# Mutating a nanobody against a Diabrotica C-type lectin domain

A tryptophan sits in one loop of this target with an aspartate just before it and a pair of glutamates just after, a large aromatic ring in acidic surroundings. The target is a C-type lectin domain-containing protein from Diabrotica, possibly just one domain of it, and the binder is a nanobody. All structures and binding effects here were computed, and none is an experimental finding.

Target sequence: MCFKFVRVFILVNAFLSNYVNAQNLDQFGDPQYQPSLHLITNGNKSYYIGDIFQGNFFRSEQFCRQHGMNLVSISSSEENDFLKTVIVKQGKKSGDESDEFWTSGTKLPDSHKWIWFTTGRTIPYFNWLKGQPDSNKDYQCIQAKITNDVLQWSNKDCWEEYHFICETTRAVLEGTAINNDYSHLINARY

Starting nanobody: QVQLQESGGGLVQAGGSLRLSCTVSGRIEDGHMIGWFRQAAGKGREFVAAMIWYKGRTYHTDSVKGRFTISKDSAKNTMYLQMNSLKPEDTAVYYCAHAPRARSELLEKWYANWGQGTQVTVSS

Predicted starting complex, target first:
Amino acid sequence: MCFKFVRVFILVNAFLSNYVNAQNLDQFGDPQYQPSLHLITNGNKSYYIGDIFQGNFFRSEQFCRQHGMNLVSISSSEENDFLKTVIVKQGKKSGDESDEFWTSGTKLPDSHKWIWFTTGRTIPYFNWLKGQPDSNKDYQCIQAKITNDVLQWSNKDCWEEYHFICETTRAVLEGTAINNDYSHLINARY
Amino acid sequence: QVQLQESGGGLVQAGGSLRLSCTVSGRIEDGHMIGWFRQAAGKGREFVAAMIWYKGRTYHTDSVKGRFTISKDSAKNTMYLQMNSLKPEDTAVYYCAHAPRARSELLEKWYANWGQGTQVTVSS
């Protein structure tokens, strides 16, 4: 003699899981009307190649920040080579294979040390074009261009206008996006 | 659309001074450059000086640094080139030009609109 109620415990979990997966991530106050950027991922970073408009260093950083990103920091030769391949692919689509991009590299804070503005850290790896950096004291921001099949760096006036590259940590963006989207199942206000 | 008109050219003795004016009609936007180029007889047009209009940041070719000063009067929408310590090799037609984007390469190909030029002649 056994009284057992059959409980569909697994089905309830499956419904909650499916419902959470289907929903949008708008609950963290992100502007839902901002267009999604096409991101290119390598390891724990995602990149945006900003080739829609040209801005000075400050406008480029502002654009990246408005989309939850920052101007790119290039911390290794491996990262530099990866970015070269992405720029080449983008340039073939756009028809501009000689484009020029802002990075976050600057010595504006003290006019002495090159830092990545994004990380606040002194730059340990450089890939200067031959004859760079220029000795002009006003050239305090790092721009990158493909020269001789290598992404090479030059210092430029920070007020000059170029295209730009944004970066962010992929795991943080995906985690935030997933949590934002699924907090609306759970947007039952936790 | 931006339109440009130069004035102030003329004949001057070596060591003398001259001020060129460039009056700009039309809207100048952030990041736009206004610059001076010159063309000596039988030669190509070469960069002299330019500024990012809104920021007032200036650039000069090496041969004129310390002798030429670029400035503006925003109320008159006018750019000036003050030329001091003039030399016979400064003899040229001077052109005012507009570029719709700030660039590190101060080449004439980046300049979209041009004035008609003003003659500067420096006699020895």

Numbering runs sequentially along each chain, not by an antibody scheme. Mutations always refer to the nanobody, and each variant was built on and compared with the template, the best design up to that point. The starting nanobody had no reliable modelled position on the target.

## G31E+A102I

G31E+A102I, in CDR1 and CDR3, was disfavored by the calculation. Neither the template nor the variant docked convincingly, so contacts cannot explain the difference.

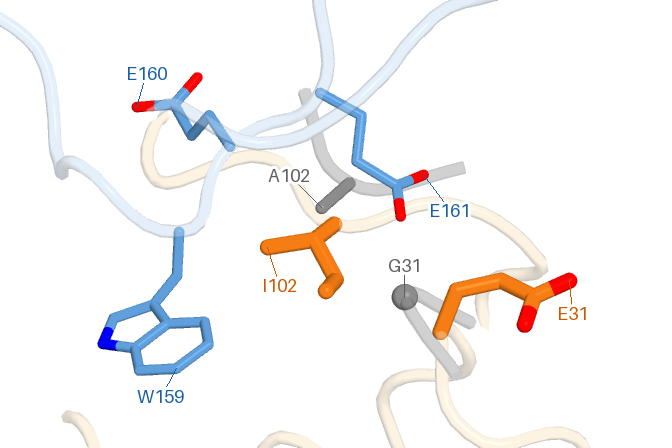
G31E+A102I near target Trp159, Glu160 and Glu161, with old side chains gray, new ones orange and target residues blue. Dashes in these pictures mark polar contacts in a single prediction; the text follows the consensus of the predictions, so the two can differ.

## R101E+R103I

The CDR3 pair R101E+R103I was predicted to be damaging. It swapped positive charges for an acid and a hydrophobe, but with placement still uncertain, no particular interaction could be blamed. The starting sequence remained the template.

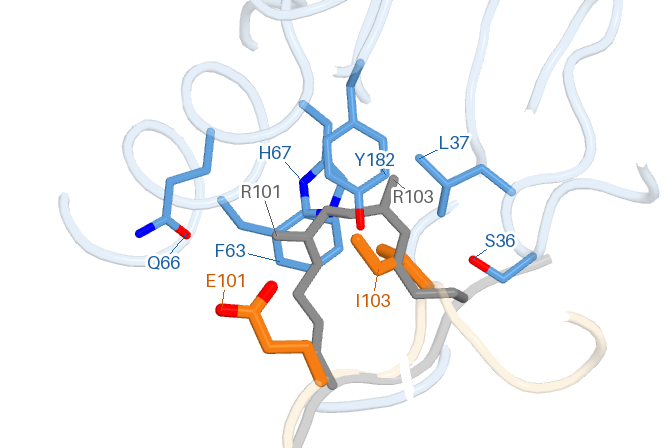
R101E+R103I with the old binder laid onto the new pose, near target Leu37, Phe63, Gln66, His67 and Tyr182.

## K55P

K55P, in CDR2, was predicted to be highly advantageous and became the template. Where the lysine version had no dependable pose, the nanobody now docked with Pro55 against target Trp159. Proline's ring makes a good nonpolar partner for an indole, and it restricts the backbone too. Either property may have helped CDR2 settle.

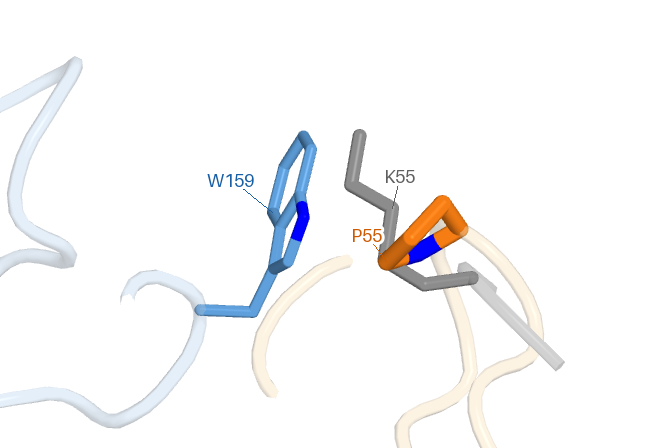
K55P beside target Trp159.

## R57Y+R101P

The calculation strongly disfavored R57Y+R101P. In the template, CDR2 Arg57 formed salt bridges with target Asp138 and Asp157 and lay against Trp159. CDR3 Arg101 hydrogen-bonded to target Gln54 and rested on Glu161. Without these arginines the model could no longer place the nanobody reliably. Both suited an acidic surface, and their separate contributions were not resolved.

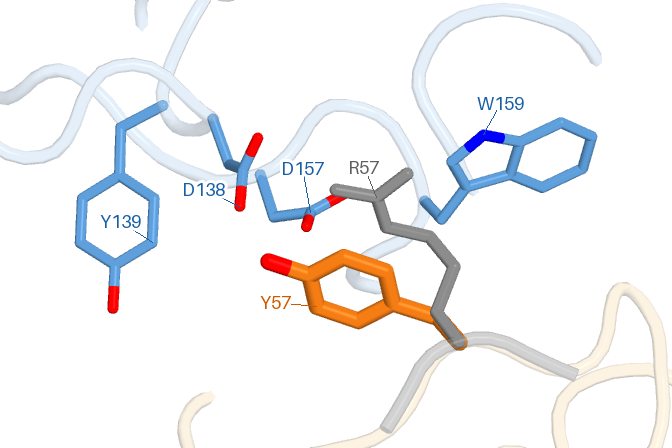
R57Y with the variant laid onto the earlier pose, among target Asp138, Tyr139, Asp157 and Trp159.

## R103S

R103S was predicted to be damaging. CDR3 Arg103 had paired with target Glu100 and leaned on Tyr162, whereas serine only grazed Glu160. Binder Glu105 also ended up near target Glu100, and binder Arg101 lost its packing on Glu161. Trading a salt bridge for neighboring negative charges plausibly explains the cost on this template.

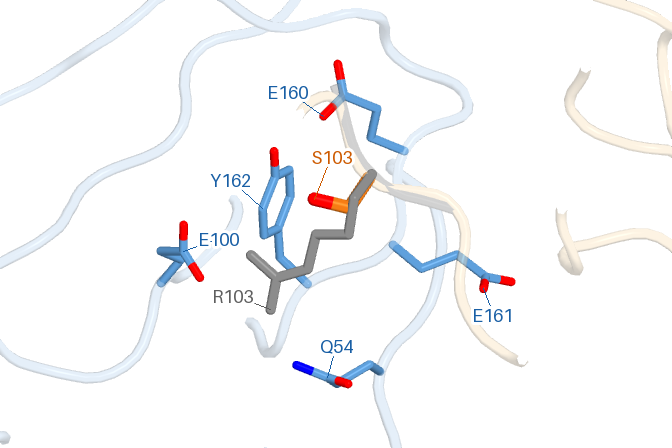
R103S among target Gln54, Glu100, Glu160, Glu161 and Tyr162.

## G31R+R101A

G31R+R101A was heavily disfavored. Binder Gly31 had only brushed target Glu161, while Arg101 had engaged Gln54 and Glu161, and the variant had no trustworthy pose. Losing Arg101 is a reasonable suspect, though a bulky residue at 31 could also have interfered.

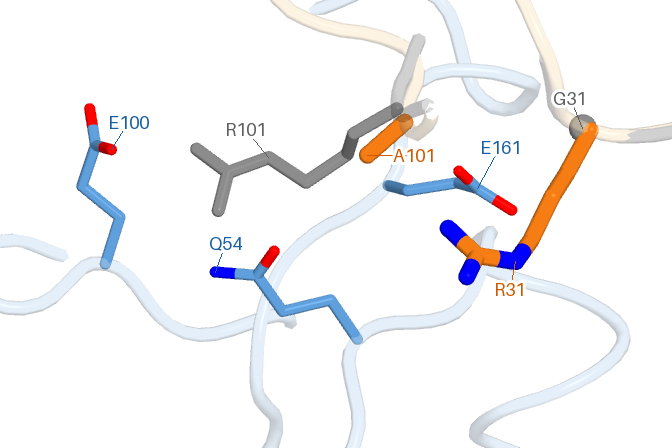
G31R+R101A with the variant laid onto the earlier pose, near target Gln54, Glu100 and Glu161.

## R103N

R103N was disfavored by the calculation, leaving K55P as the template. Like serine, asparagine made only glancing contact with target Glu160 and gave up the Glu100 salt bridge and Tyr162 packing. A short, neutral amide apparently could not stand in for arginine's reach and charge.

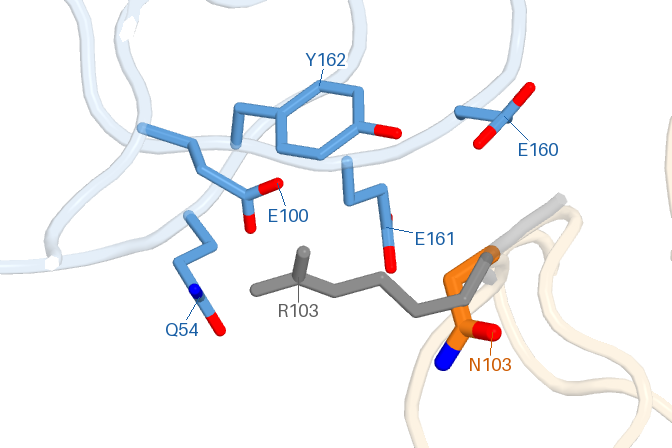
R103N among target Gln54, Glu100, Glu160, Glu161 and Tyr162.

## Y59R+R103S

Y59R+R103S was favored, and both mutations entered the template. In CDR2, Tyr59 had hydrogen-bonded to target Asp157, and the new Arg59 formed a salt bridge with Glu160. Ser103 again gave up the Glu100 pairing, leaving binder Glu105 near that acid. Binder Ser104 gained a hydrogen bond to target Lys156, although it and Ala102 lost packing on Glu160 and Glu161, respectively.

Because R103S alone had been disfavored on the same template, the gain most likely came from Y59R adding positive charge beside the acidic loop.

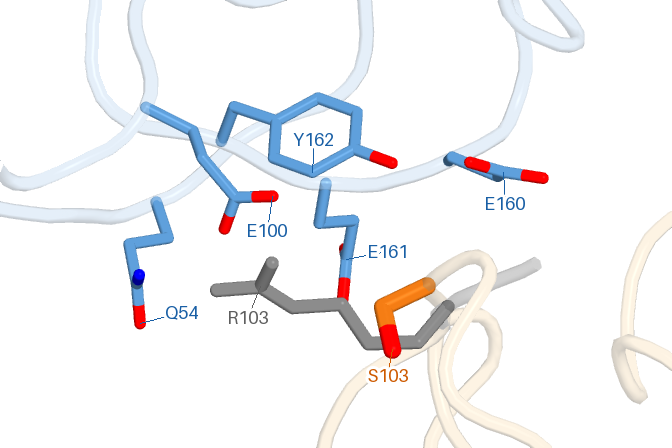
R103S, as modelled together with Y59R, among target Gln54, Glu100, Glu160, Glu161 and Tyr162.

## G31I+E105D

G31I+E105D was predicted to be advantageous and was carried forward. Neither new residue made a lasting contact with the target. The shorter Asp105 no longer crowded target Glu100 with a like charge, and Ile31 lost glycine's faint contact with Glu161. Meanwhile binder His32 gained packing and a hydrogen bond with Glu161, binder Ile52 settled against Glu160, and Ser104 lost its side-chain hydrogen bond to Glu160.

Reduced repulsion and a better-seated CDR1 are both plausible causes, and neither mutation was tested alone.

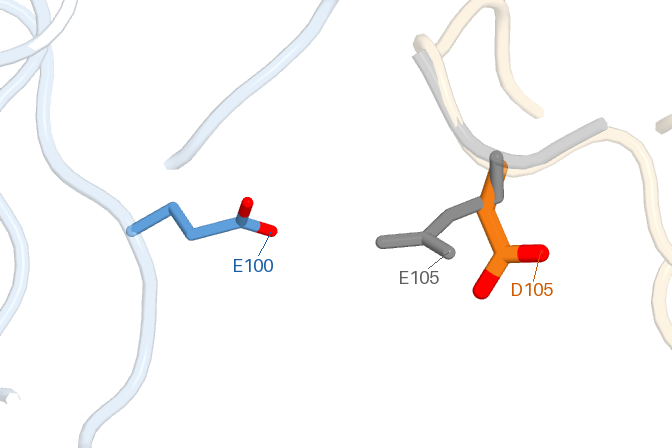
E105D near target Glu100.

## P55N+S104G

The calculation judged P55N+S104G very damaging. Asn55 still lay against target Trp159, and Gly104 kept the backbone hydrogen bond to Glu160, but the bond to Lys156 disappeared with the serine hydroxyl. Binder Ile52 lost packing on Glu160 and Arg57 on Asp138 and Asp157, while Arg59 gained some on Asp157. Both replacements allow more backbone freedom, which may have loosened the fit.

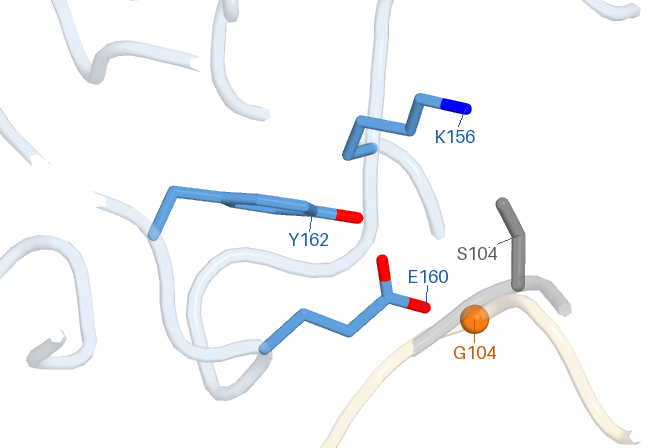
S104G near target Lys156, Glu160 and Tyr162.

## R59V+P100A

R59V+P100A was disfavored. Binder Arg59 had by now been bridging target Asp157 and Glu160, whereas valine made no stable contact, and the pose shifted. Position 100 in CDR3 just skimmed target Glu161 as either proline or alanine. The lost salt bridges are the more obvious explanation, though removing the proline could have altered the loop.

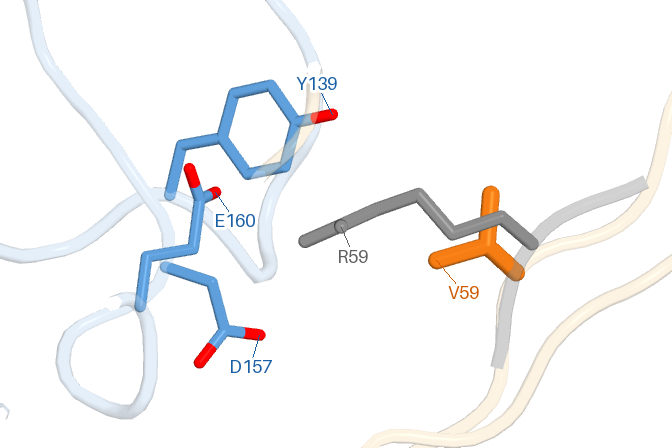
R59V near target Tyr139, Asp157 and Glu160.

## I52V+S104T

I52V+S104T, a chemically conservative pair, was predicted to be severely damaging. Binder Ile52 had fitted against target Trp159 and Glu160, and Ser104 had hydrogen-bonded to Lys156 and Glu160. Removing a carbon at one position and adding one at the other left no credible docking, which suggests little tolerance for changes in shape.

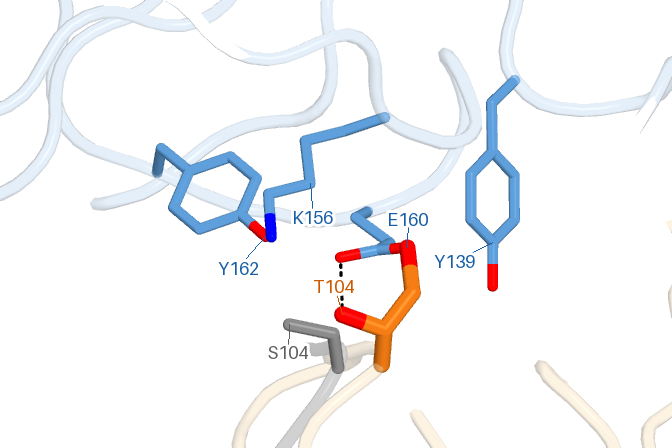
S104T near target Tyr139, Lys156, Glu160 and Tyr162.

## I52R+R57N

I52R+R57N was strongly disfavored, and again the pose became unreliable. The pair put a long, charged residue where Ile52 had packed on target Trp159. It also removed Arg57, with its salt bridges to Asp138 and Asp157 and its hydrogen bond to the Asp138 backbone. Net charge was unchanged, so the placement of charge and bulk evidently mattered.

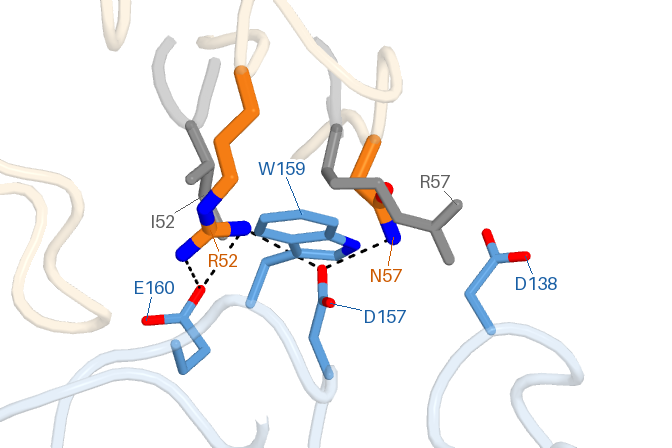
I52R+R57N among target Asp138, Asp157, Trp159 and Glu160.

## R57K+R59K

R57K+R59K kept both positive charges but was predicted to be damaging. Lys57 preserved the salt bridges to target Asp138 and Asp157 and the Trp159 contact, yet lost packing on those aspartates and the bond to the Asp138 backbone. Lys59 paired with Glu160 but not Asp157, and binder Ile52 came off Glu160. Arginine's broad, flat guanidinium group can engage several partners at once, which lysine probably could not reproduce here.

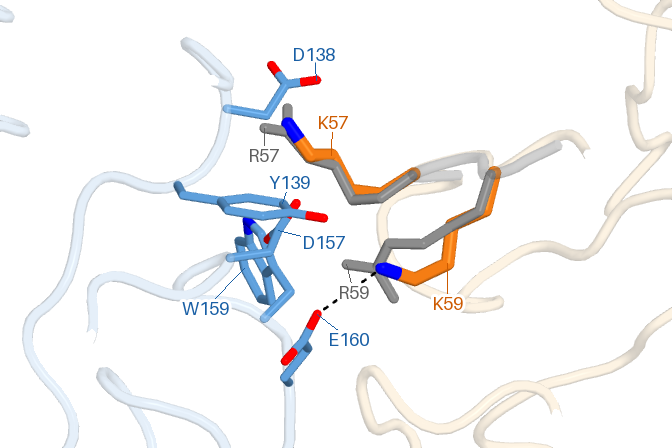
R57K+R59K among target Asp138, Tyr139, Asp157, Trp159 and Glu160.

## P55A+S103R

The calculation disfavored P55A+S103R. Ala55 still touched target Trp159, and the restored Arg103 regained the Glu100 salt bridge and Tyr162 packing. Binder Tyr54 picked up hydrogen bonds to target Asn56 and Glu161, as did Ser104 to Glu160. However, binder Arg59 lost its salt bridge to Asp157, and Arg101 lost its hold on Glu161.

Since Arg103 had been preferable on an earlier template, losing the proline may have been the costlier change, though the pair did not isolate it.

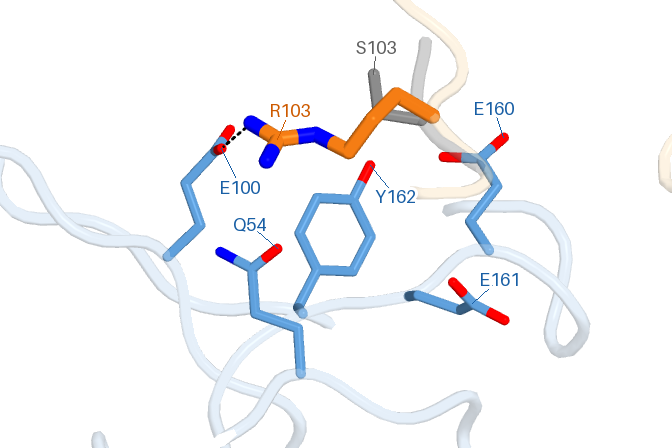
S103R among target Gln54, Glu100, Glu160, Glu161 and Tyr162.

## Y54H+R57F

Y54H+R57F was predicted to be highly damaging. Binder Tyr54 and Arg57 had both rested on target Trp159, with Arg57 also pairing with the aspartates. The variant docked differently: His54 hydrogen-bonded to target Gln62 and, through its backbone, Gln66, while Phe57 lay in a patch including target Phe53, Phe63 and Phe164. This aromatic packing apparently did not make up for leaving the acidic loop.

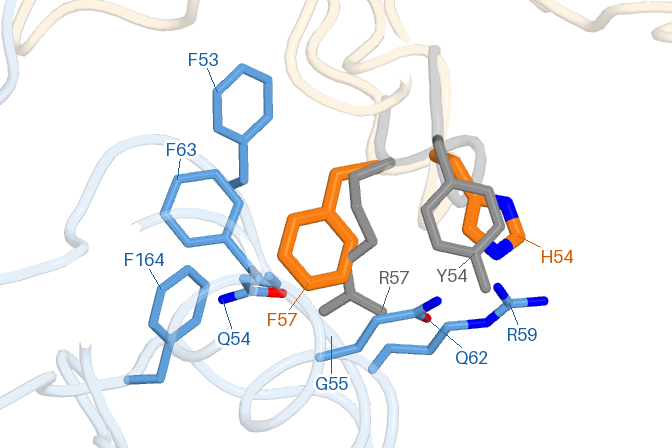
Y54H+R57F with the old binder laid onto the new pose, near target Phe53, Gln62, Phe63 and Phe164.

## S104T

S104T alone was disfavored. Threonine kept the backbone hydrogen bond to target Glu160 and added packing and another hydrogen bond there, but lost the bond to Lys156. Binder Arg59 gained contact with target Tyr139, while Arg57 lost packing on Asp157. The extra methyl may have steered the hydroxyl away from the lysine. The penalty was milder than for I52V+S104T, implying that I52V had contributed to that result.

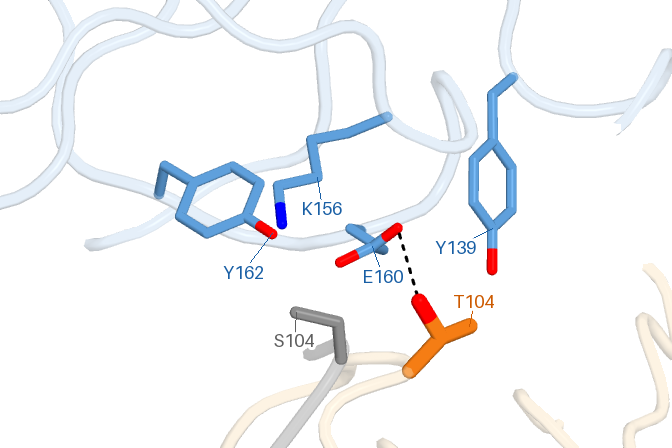
S104T near target Tyr139, Lys156, Glu160 and Tyr162.

## The resulting design

The best design overall was G31I+K55P+Y59R+R103S+E105D. The calculation strongly favored it over the starting nanobody, although the modelled interface was only moderately confident.

Final nanobody: QVQLQESGGGLVQAGGSLRLSCTVSGRIEDIHMIGWFRQAAGKGREFVAAMIWYPGRTRHTDSVKGRFTISKDSAKNTMYLQMNSLKPEDTAVYYCAHAPRASSDLLEKWYANWGQGTQVTVSS

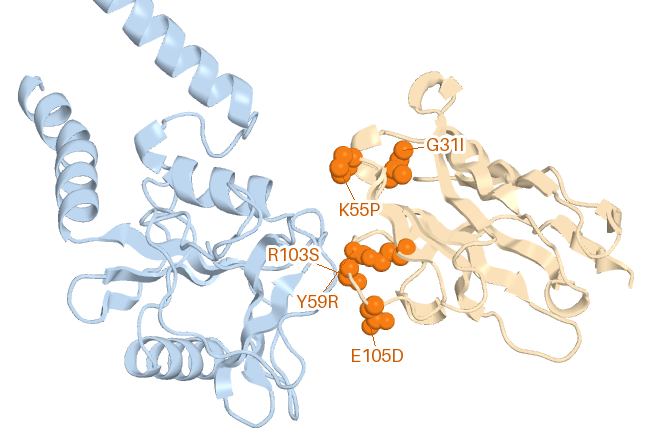
The whole final complex, with the target pale blue, the nanobody pale orange and side chains that differ from the start as orange spheres.

## What this target wants from a binder

The predictions favored a binder that surrounded target Trp159 with close packing and met the neighboring acids with arginines. CDR2 supplied the packing through Ile52, Tyr54 and Pro55, with the clearest evidence for the proline. Binder Arg57 paired with target Asp138 and Asp157, and Arg59 with Asp157 and Glu160. Even lysines at this pair of positions were disfavored.

Target Glu161 was held by binder His32, the long side chain of Arg101, and Ala102, whose backbone supplied hydrogen bonds. At binder position 104, the predictions favored a small hydroxyl-bearing serine able to reach target Lys156. Arg103 was useful against target Glu100 on an early template, but the best design did without it.

The predictions argued against replacing Arg57, Arg59 or Arg101, giving up Pro55, or resizing Ile52 or Ser104. They also hinted that a long acidic side chain near target Glu100 is best avoided. Much of this came from paired mutations, so the overall pattern is better supported than the role of any one residue.